Reading a nanobody interface on an SMI1/KNR4 protein

The surface this nanobody covers is built from strands and loops of an SMI1/KNR4 family protein from Roseibium, and it mixes hydrophobic patches with acidic side chains. Every structure here is computed, and every change in binding is a model's judgement of the interface rather than a measurement.

Target sequence: MVSIKRWSKEASASKIEEFQQKIGAELPADYVDFLATYNGASFPLDAGFEDEVNEASWPVMMLYHISNTEADLTDDKYTGRFMGWNVLNNTEEMRGQFHLPNGYLCIGRAHEHALIILEISSGALYYFVEQEIENVEDFKEKMVLMANSFSKYWGGLVDEYPIY

Starting nanobody: QVQLVESGGGLVQAGGSLRLSCAASGSTFDVDIMGWYRQAPGKQRELVATIISDGITEYADSVKGRFTISRDNAKNTVYLQMNSLKPEDTAVYYCRHTIITNKKLYSYWGQGTQVTVSS

Predicted complex (target, then binder):
Amino acid sequence: MVSIKRWSKEASASKIEEFQQKIGAELPADYVDFLATYNGASFPLDAGFEDEVNEASWPVMMLYHISNTEADLTDDKYTGRFMGWNVLNNTEEMRGQFHLPNGYLCIGRAHEHALIILEISSGALYYFVEQEIENVEDFKEKMVLMANSFSKYWGGLVDEYPIY
Amino acid sequence: QVQLVESGGGLVQAGGSLRLSCAASGSTFDVDIMGWYRQAPGKQRELVATIISDGITEYADSVKGRFTISRDNAKNTVYLQMNSLKPEDTAVYYCRHTIITNKKLYSYWGQGTQVTVSS
Repeated sequence: MVSIKRWSKEASASKIEEFQQKIGAELPADYVDFLATYNGASFPLDAGFEDEVNEASWPVMMLYHISNTEADLTDDKYTGRFMGWNVLNNTEEMRGQFHLPNGYLCIGRAHEHALIILEISSGALYYFVEQEIENVEDFKEKMVLMANSFSKYWGGLVDEYPIY
Repeated sequence: QVQLVESGGGLVQAGGSLRLSCAASGSTFDVDIMGWYRQAPGKQRELVATIISDGITEYADSVKGRFTISRDNAKNTVYLQMNSLKPEDTAVYYCRHTIITNKKLYSYWGQGTQVTVSS
């Protein structure tokens, strides 16, 4: 079990429904379970997703929450590119900065300029290192698949990922 | 295989400056991140600063305004200019090179260089 630091209230069913209406899509059920249980989490410095089959590791720093109140978005720690540890604001920032297409959410980040992306329709998770992006097709080419579902990703998190 | 060669550590008085450098061997990669981490005695290793190949940087709050990371892509070398040094900056400083190639992420560490800041 990965070590988890919590700093947000779990999301109620009504808050999750409100979020889904805002994004115009139904979230994968396993990601909904994360929101309903944790609704945001941070991890140790060396934490990551371990894919033993492919001998690959993917760092993680935090997974974002969906905001429960507007007050969570007005604190100084939520300004600029770090508009809080909130899914919606960070997704909208990526749409402007990196051409993140509709149907994808920025749900977290790793150290070293990396972002964790959920494809809503498939539930797949991707790793994206911030870089110049010309258009949507360029963005899609630069994402790297980590896991085919949130459950696979979540279940593979460890406190200290191996160096292969 | 990437090899990392660090230099520039040493002993310095509080308020002083040091410049660390780290040269990486290797070839062109899809993603190329270089950075510095540090570990003080009895503490966990922490991120200090990182820079990606297009120049985007990230700093730990404890070093913002005092440390500057830069890179020379032609030499595949990263630098850490450390100004206004404090005793709490005393640590072993590690260079890290993170690459993505062939849809996999690889990370490499240097052996570390000691920085000691005396009061």

Numbering runs sequentially along each chain, without an antibody scheme. At the start, the binder's CDR3 lies across target Trp58, Pro59, Tyr127 and Val144. Its three CDR loops and framework gather around target Glu112 and His113, while framework Arg45 pairs with target Asp46. Each mutant is compared with the reference, the best design so far. Mutated residues always belong to the binder, and the partners they touch to the target.

1. In CDR2, Ile52 rests on target His113, and Glu58 grazes Arg109, Glu112 and His113. In CDR3, Lys103 leans on Val144. Is I52A+E58F+K103R expected to keep, gain or lose binding? Prediction: likely to lose it. The mutant cannot be placed reliably. Alanine may leave His113 less well covered, but any of these mutations could be responsible.

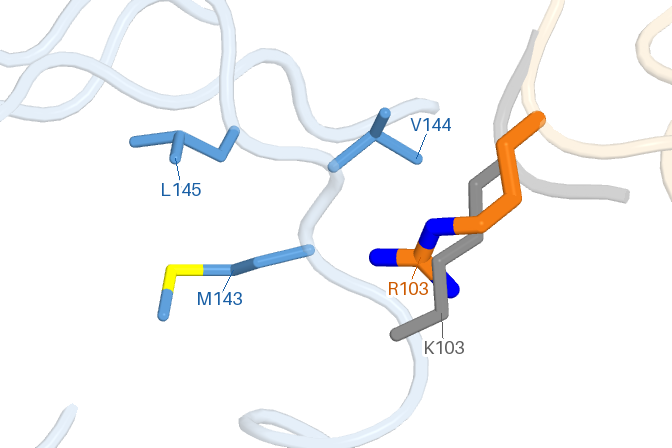
K103R near target Met143, Val144 and Leu145, with the old side chain gray, the new one orange and target residues blue. Each close-up shows one of several predicted models, with close polar atoms joined by dashes; the discussion ignores those that don't recur across predictions.

2. Arg96 in CDR3 forms a salt bridge with target Glu112 and a hydrogen bond with Tyr161. Will R96L let the binder engage more strongly? Prediction: no, less strongly. Its pose is uncertain. Leucine can make neither polar interaction, which probably explains the loss.

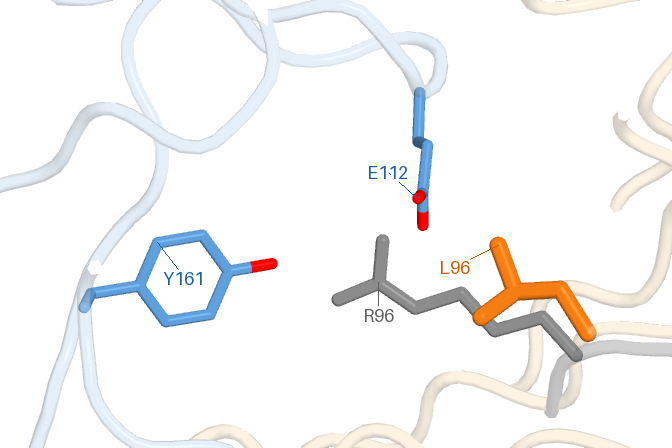
R96L beside target Glu112 and Tyr161.

3. True or false: R96Y, replacing the same partner of target Glu112 and Tyr161, changes binding very little. Prediction: false; binding deteriorates sharply. No dependable complex emerges. Tyrosine can hydrogen bond, but like leucine it lacks arginine's charge and flexible reach, which this site seems to prefer.

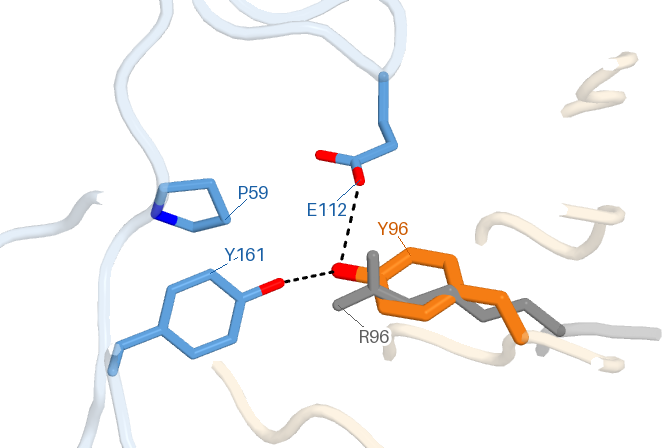
R96Y among target Pro59, Glu112 and Tyr161.

4. Lys103 lies against hydrophobic target Val144. Is K103L expected to enhance or reduce affinity? Prediction: to reduce it greatly. The model cannot settle on a pose. Leucine looks a natural partner for valine, so that contact does not explain the result; lysine's length or charge may matter.

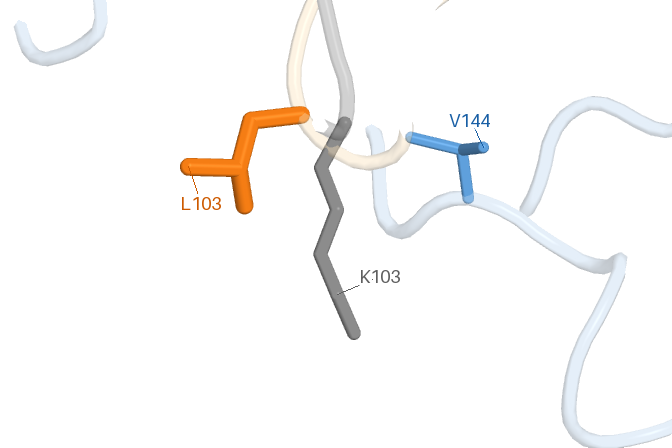
K103L next to target Val144.

5. In CDR1, Val31 touches target Val129 and Ile33 touches Glu112, while Ile51 in CDR2 brushes His113. Should V31P+I33M+I51T keep, gain or lose binding? Prediction: likely to lose it. The placement is unreliable. Proline could constrain CDR1 unfavorably, although its effect cannot be separated from the others.

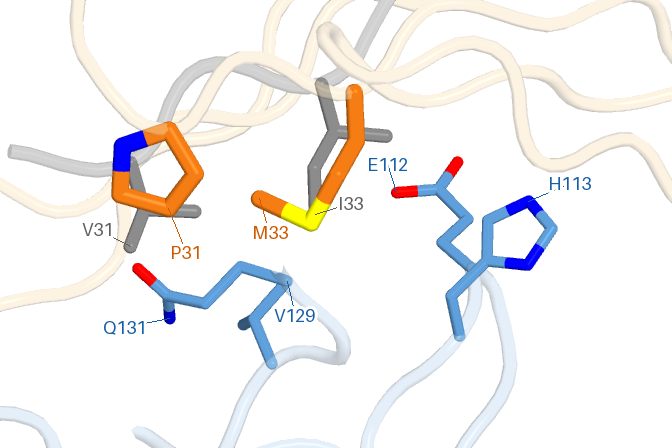
I33M and V31P near target Glu112, His113, Val129 and Gln131.

6. Ile33 meets target Glu112. In CDR3, Lys104 hydrogen bonds to the Asn54 backbone, and Leu105 nestles against Trp58, Pro59 and Tyr127. Will I33V+K104R+L105Y strengthen engagement? Prediction: no, it becomes much weaker. No convincing pose is found. One possibility is that tyrosine is too large and polar for the space leucine fills.

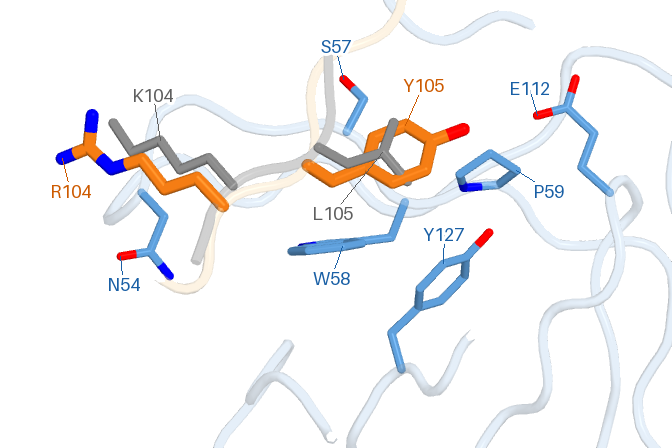
L105Y and K104R near target Asn54, Trp58, Pro59 and Tyr127.

7. Ser53 in CDR2 has no lasting contact with the target. True or false: S53I changes binding very little. Prediction: false; binding improves greatly, and this mutant becomes the reference. Ile53 has no steady partner either, so direct contacts offer no explanation. Its branched side chain might favor a useful loop shape.

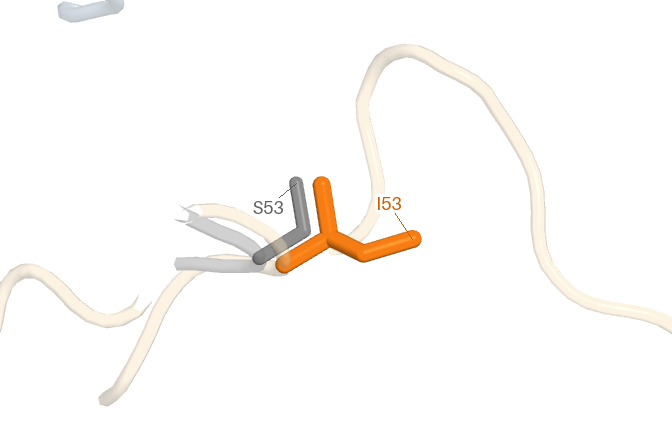
S53I, with no target residue close enough to draw.

8. In CDR2, Ile51 skims target His113, and Asp54 skims Gln131 and Glu132. Ser107 in CDR3 just reaches Tyr161 and Ile163. Is I51R+D54K+S107D expected to enhance or reduce affinity? Prediction: to reduce it greatly. The pose becomes doubtful, and such light contacts say little about why. Position 51 usually points into a nanobody's core, where arginine would fit poorly.

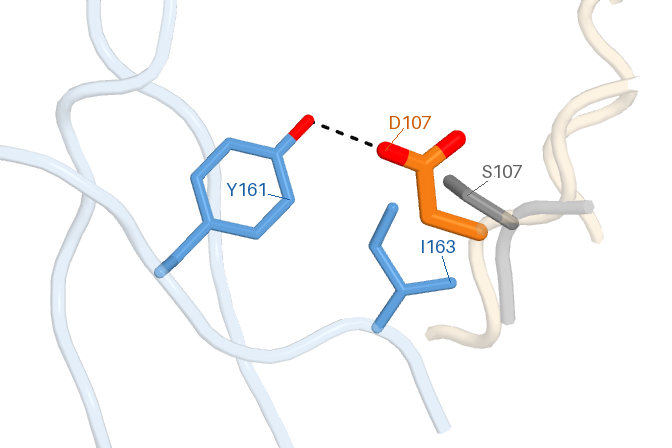
S107D beside target Tyr161 and Ile163.

9. Within CDR2, Ile52 rests on target His113, Ile56 grazes it, and Glu58 lightly touches Arg109 and His113. Is I52T+I56F+E58K expected to keep, gain or lose binding? Prediction: likely to gain it, making this the new reference. Thr52 stays on His113, Phe56 spreads over Phe98, Glu130 and Gln131, and Lys58 hydrogen bonds to the His111 backbone. Binder Thr50 now also leans on His113, and binder Asp54 meets Gln131 and bonds to the Glu132 backbone. The broader footprint plausibly helps, though the credit belongs to the set.

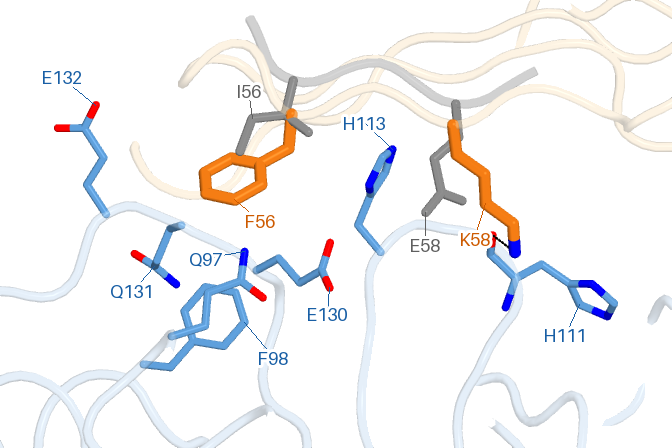
I56F and E58K near target Phe98, His111, His113, Glu130 and Gln131.

10. Ile33 contacts target Glu112 and Val129, Phe56 covers Phe98, Glu130 and Gln131, and Ser107 brushes Tyr161 and Ile163. Will I33T+F56Y+S107N tighten binding? Prediction: no, it weakens considerably. Thr33 keeps Glu112 but loses Val129, Tyr56 loses Phe98, and Asn107 remains peripheral. Binder Arg96 gains packing against Glu112, but binder Arg45, Leu47 and Thr50 lose theirs against target Leu45, His111 and His113, respectively. Reduced hydrophobic contact is a likely contributor.

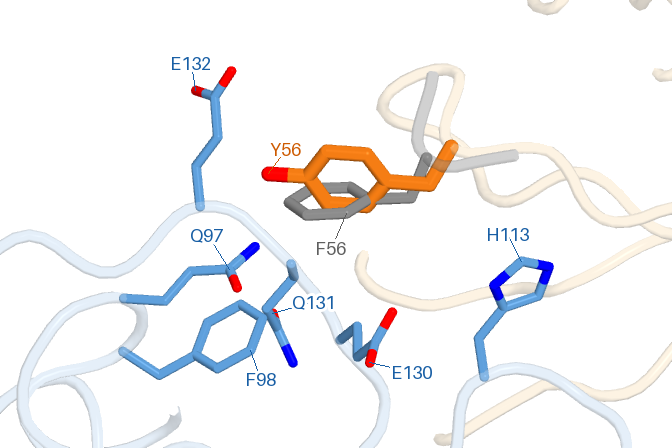
F56Y near target Phe98, Glu130 and Gln131.

11. Ile33 sits against target Glu112 and Val129. True or false: I33Y changes binding very little. Prediction: false; binding deteriorates. Tyr33 retains both partners, adds His113 and hydrogen bonds to Glu112, which binder Lys58 now also touches. However, binder Thr98 loses its bond to Glu112, Leu47 leaves target His111, and Ile100 leaves target Trp58. Binder Asp54 also sits close to the like charge of target Glu132. The ring's local gains seem to be outweighed by these shifts.

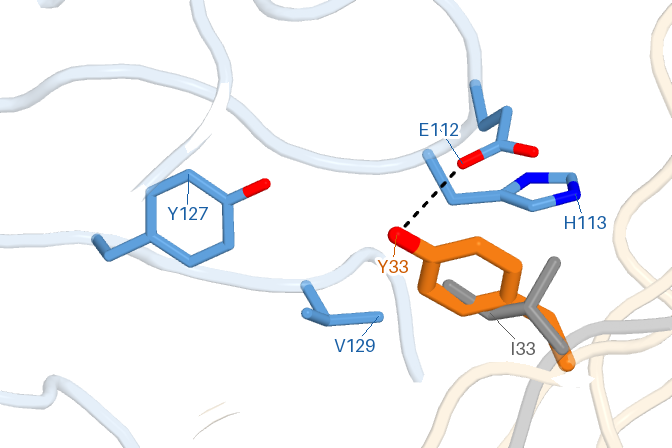
I33Y among target Glu112, His113, Tyr127 and Val129.

12. Phe29 in CDR1 and Tyr108 in CDR3 have no steady target partners, while Ile33 touches Glu112 and Val129. Is F29Y+I33Y+Y108W expected to enhance or reduce affinity? Prediction: to enhance it, and the reference takes all three mutations. Tyr33 lies against Glu112, His113 and Val129, without the hydrogen bond. Binder Lys58, Leu47 and Thr98 change as in the previous mutant, but Ile100 keeps target Trp58. Since I33Y alone is unfavorable, Tyr29, Trp108 or both make the difference, perhaps by supporting the loops, as neither gains a steady contact.

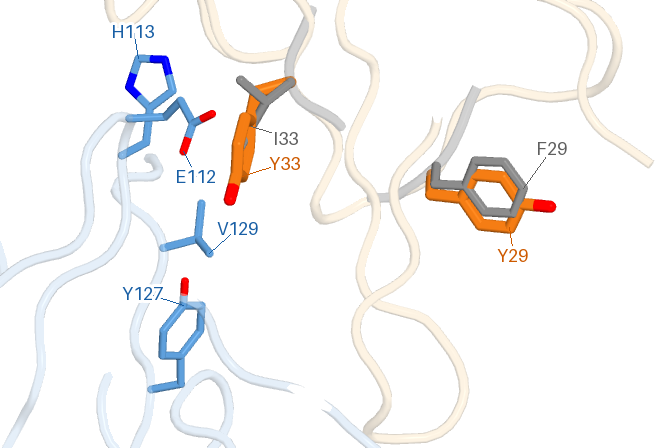
I33Y and F29Y, shown with target Glu112, His113, Tyr127 and Val129.

13. Ile100 in CDR3 fits against target Trp58 and Tyr127. Should I100T keep, gain or lose binding? Prediction: likely to lose a great deal. The model no longer places the binder with confidence. Threonine is branched too, but smaller and polar, so it probably covers these aromatic rings poorly.

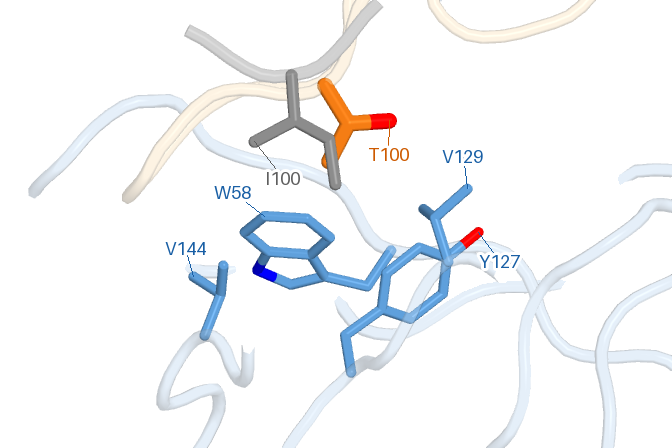
I100T among target Trp58, Tyr127, Val129 and Val144.

14. Thr50 in CDR2 touches target Glu112 and His113, hydrogen bonding to the latter. Thr52 also meets His113, and Ile100 meets Trp58 and Tyr127. Will T50N+T52N+I100S strengthen engagement? Prediction: no, it weakens greatly. No trustworthy pose results. Serine at position 100 may fall short as threonine does, and the asparagines could add to the loss.

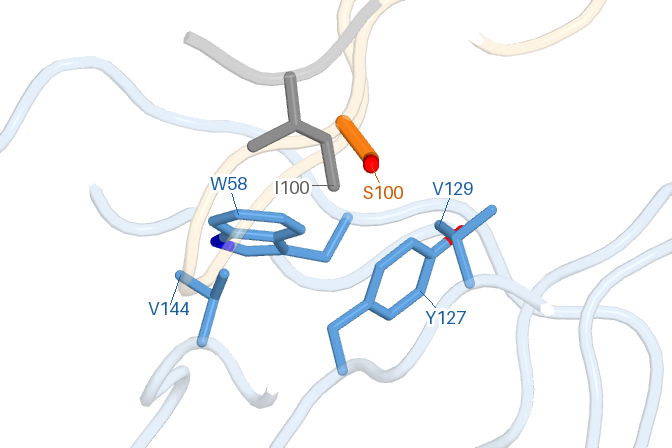
I100S overlaid on the reference pose, near target Trp58 and Tyr127.

15. Thr52 touches target His113, and Arg96 now hydrogen bonds only to Tyr161. Asp54 lies against Gln131 and Glu132, bonding to the latter's backbone despite their like charges. True or false: T52V+D54G+R96T changes binding very little. Prediction: false; binding deteriorates steeply. The arrangement is uncertain. Losing Arg96 is a suspect, given its earlier replacements, but glycine also removes the Asp54 side chain and may loosen CDR2.

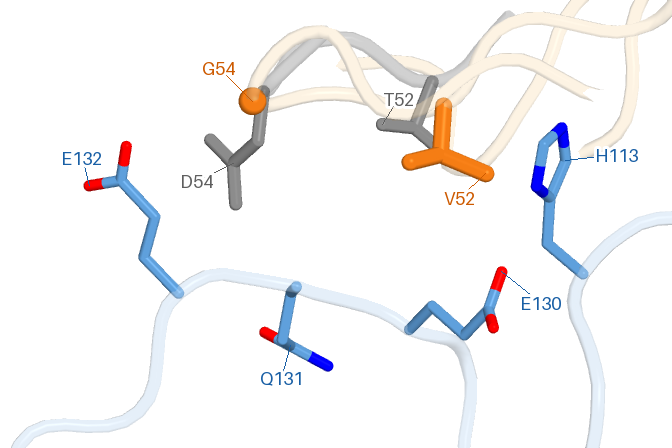
D54G and T52V overlaid on the reference pose, near target His113, Gln131 and Glu132.

16. The Ile51 backbone hydrogen bonds to target His113. Lys58 touches Glu112 and the similarly charged Arg109, and Leu105 rests on Trp58, Pro59 and Tyr127. Is I51W+K58A+L105M expected to enhance or reduce affinity? Prediction: to reduce it greatly. The complex is poorly defined. Tryptophan could distort CDR2, alanine gives up lysine's reach, and methionine may fit less snugly; none is tested alone.

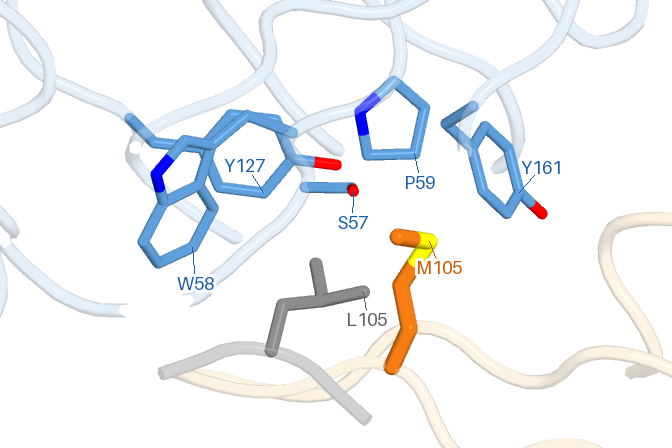
L105M near target Trp58, Pro59 and Tyr127.

17. Tyr33 spans target Glu112, His113 and Val129, Thr50 holds Glu112 and His113, and Leu105 meets Trp58, Pro59 and Tyr127. Is Y33S+T50M+L105I expected to keep, gain or lose binding? Prediction: likely to lose it heavily. No reliable placement appears. Removing a ring and a hydrogen-bonding hydroxyl may weaken the hold on His113, while isoleucine's different branching could disturb CDR3.

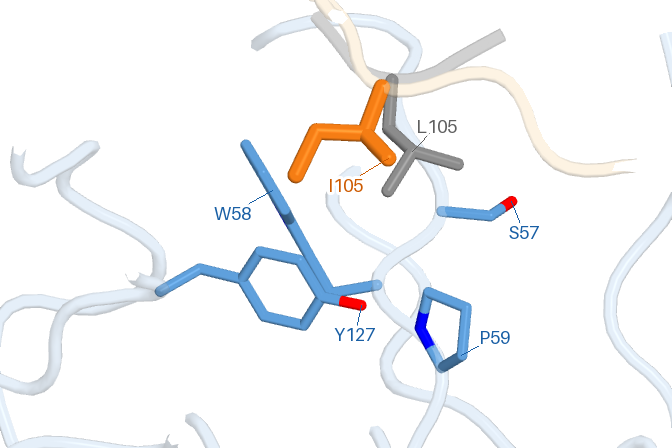
L105I beside target Ser57, Trp58, Pro59 and Tyr127.

18. Thr52 sits against target His113. Will T52R let the binder engage more strongly? Prediction: no, far less strongly. The binder's position is left unresolved. Isoleucine and threonine both occupy this site in references, suggesting that it suits a compact, branched residue and has little room for long, charged arginine.

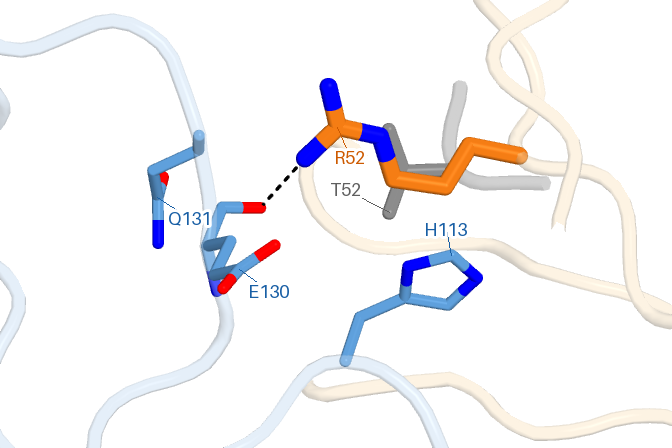
T52R near target His113, Glu130 and Gln131.

The best design is mutant 12, which carries F29Y+I33Y+I52T+S53I+I56F+E58K+Y108W. It has a confidently modelled interface and is predicted to bind far better than the starting nanobody.

Final nanobody: QVQLVESGGGLVQAGGSLRLSCAASGSTYDVDYMGWYRQAPGKQRELVATITIDGFTKYADSVKGRFTISRDNAKNTVYLQMNSLKPEDTAVYYCRHTIITNKKLYSWWGQGTQVTVSS

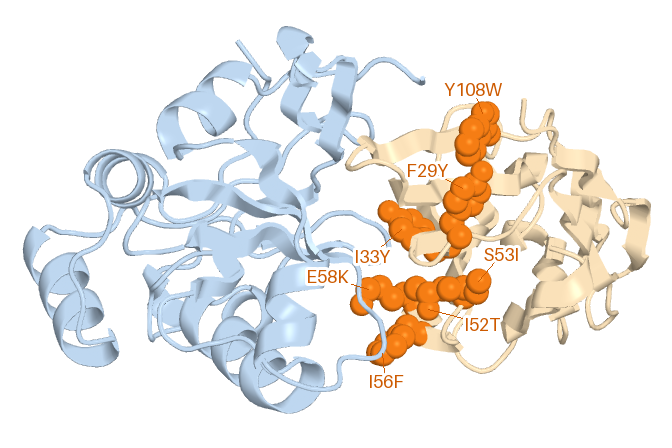
The final complex, with the target pale blue, the binder pale orange and side chains that differ from the start as orange spheres.

The predictions favor hydrophobic binder residues against the target's Trp58 and Tyr127: isoleucine at 100 and, on less direct evidence, leucine at 105. They also favor long, basic side chains at 96 and 103, facing target Tyr161 and Val144. Around target Glu112 and His113, the preferred design places compact Thr50 and Thr52 alongside Tyr33 and framework Tyr37. Binder Phe56 extends the interface to target Phe98, with Asp54 and Lys58 on either side, although their individual contributions are unresolved. Binder Val31, Arg45 and Lys104 retain their starting contacts.

Positions without steady contacts matter too: the predictions favor Ile53, and favor Tyr33 only in the company of Tyr29 and Trp108. They argue against a small polar residue at 100, arginine at 52, leucine or tyrosine at 96, and leucine at 103.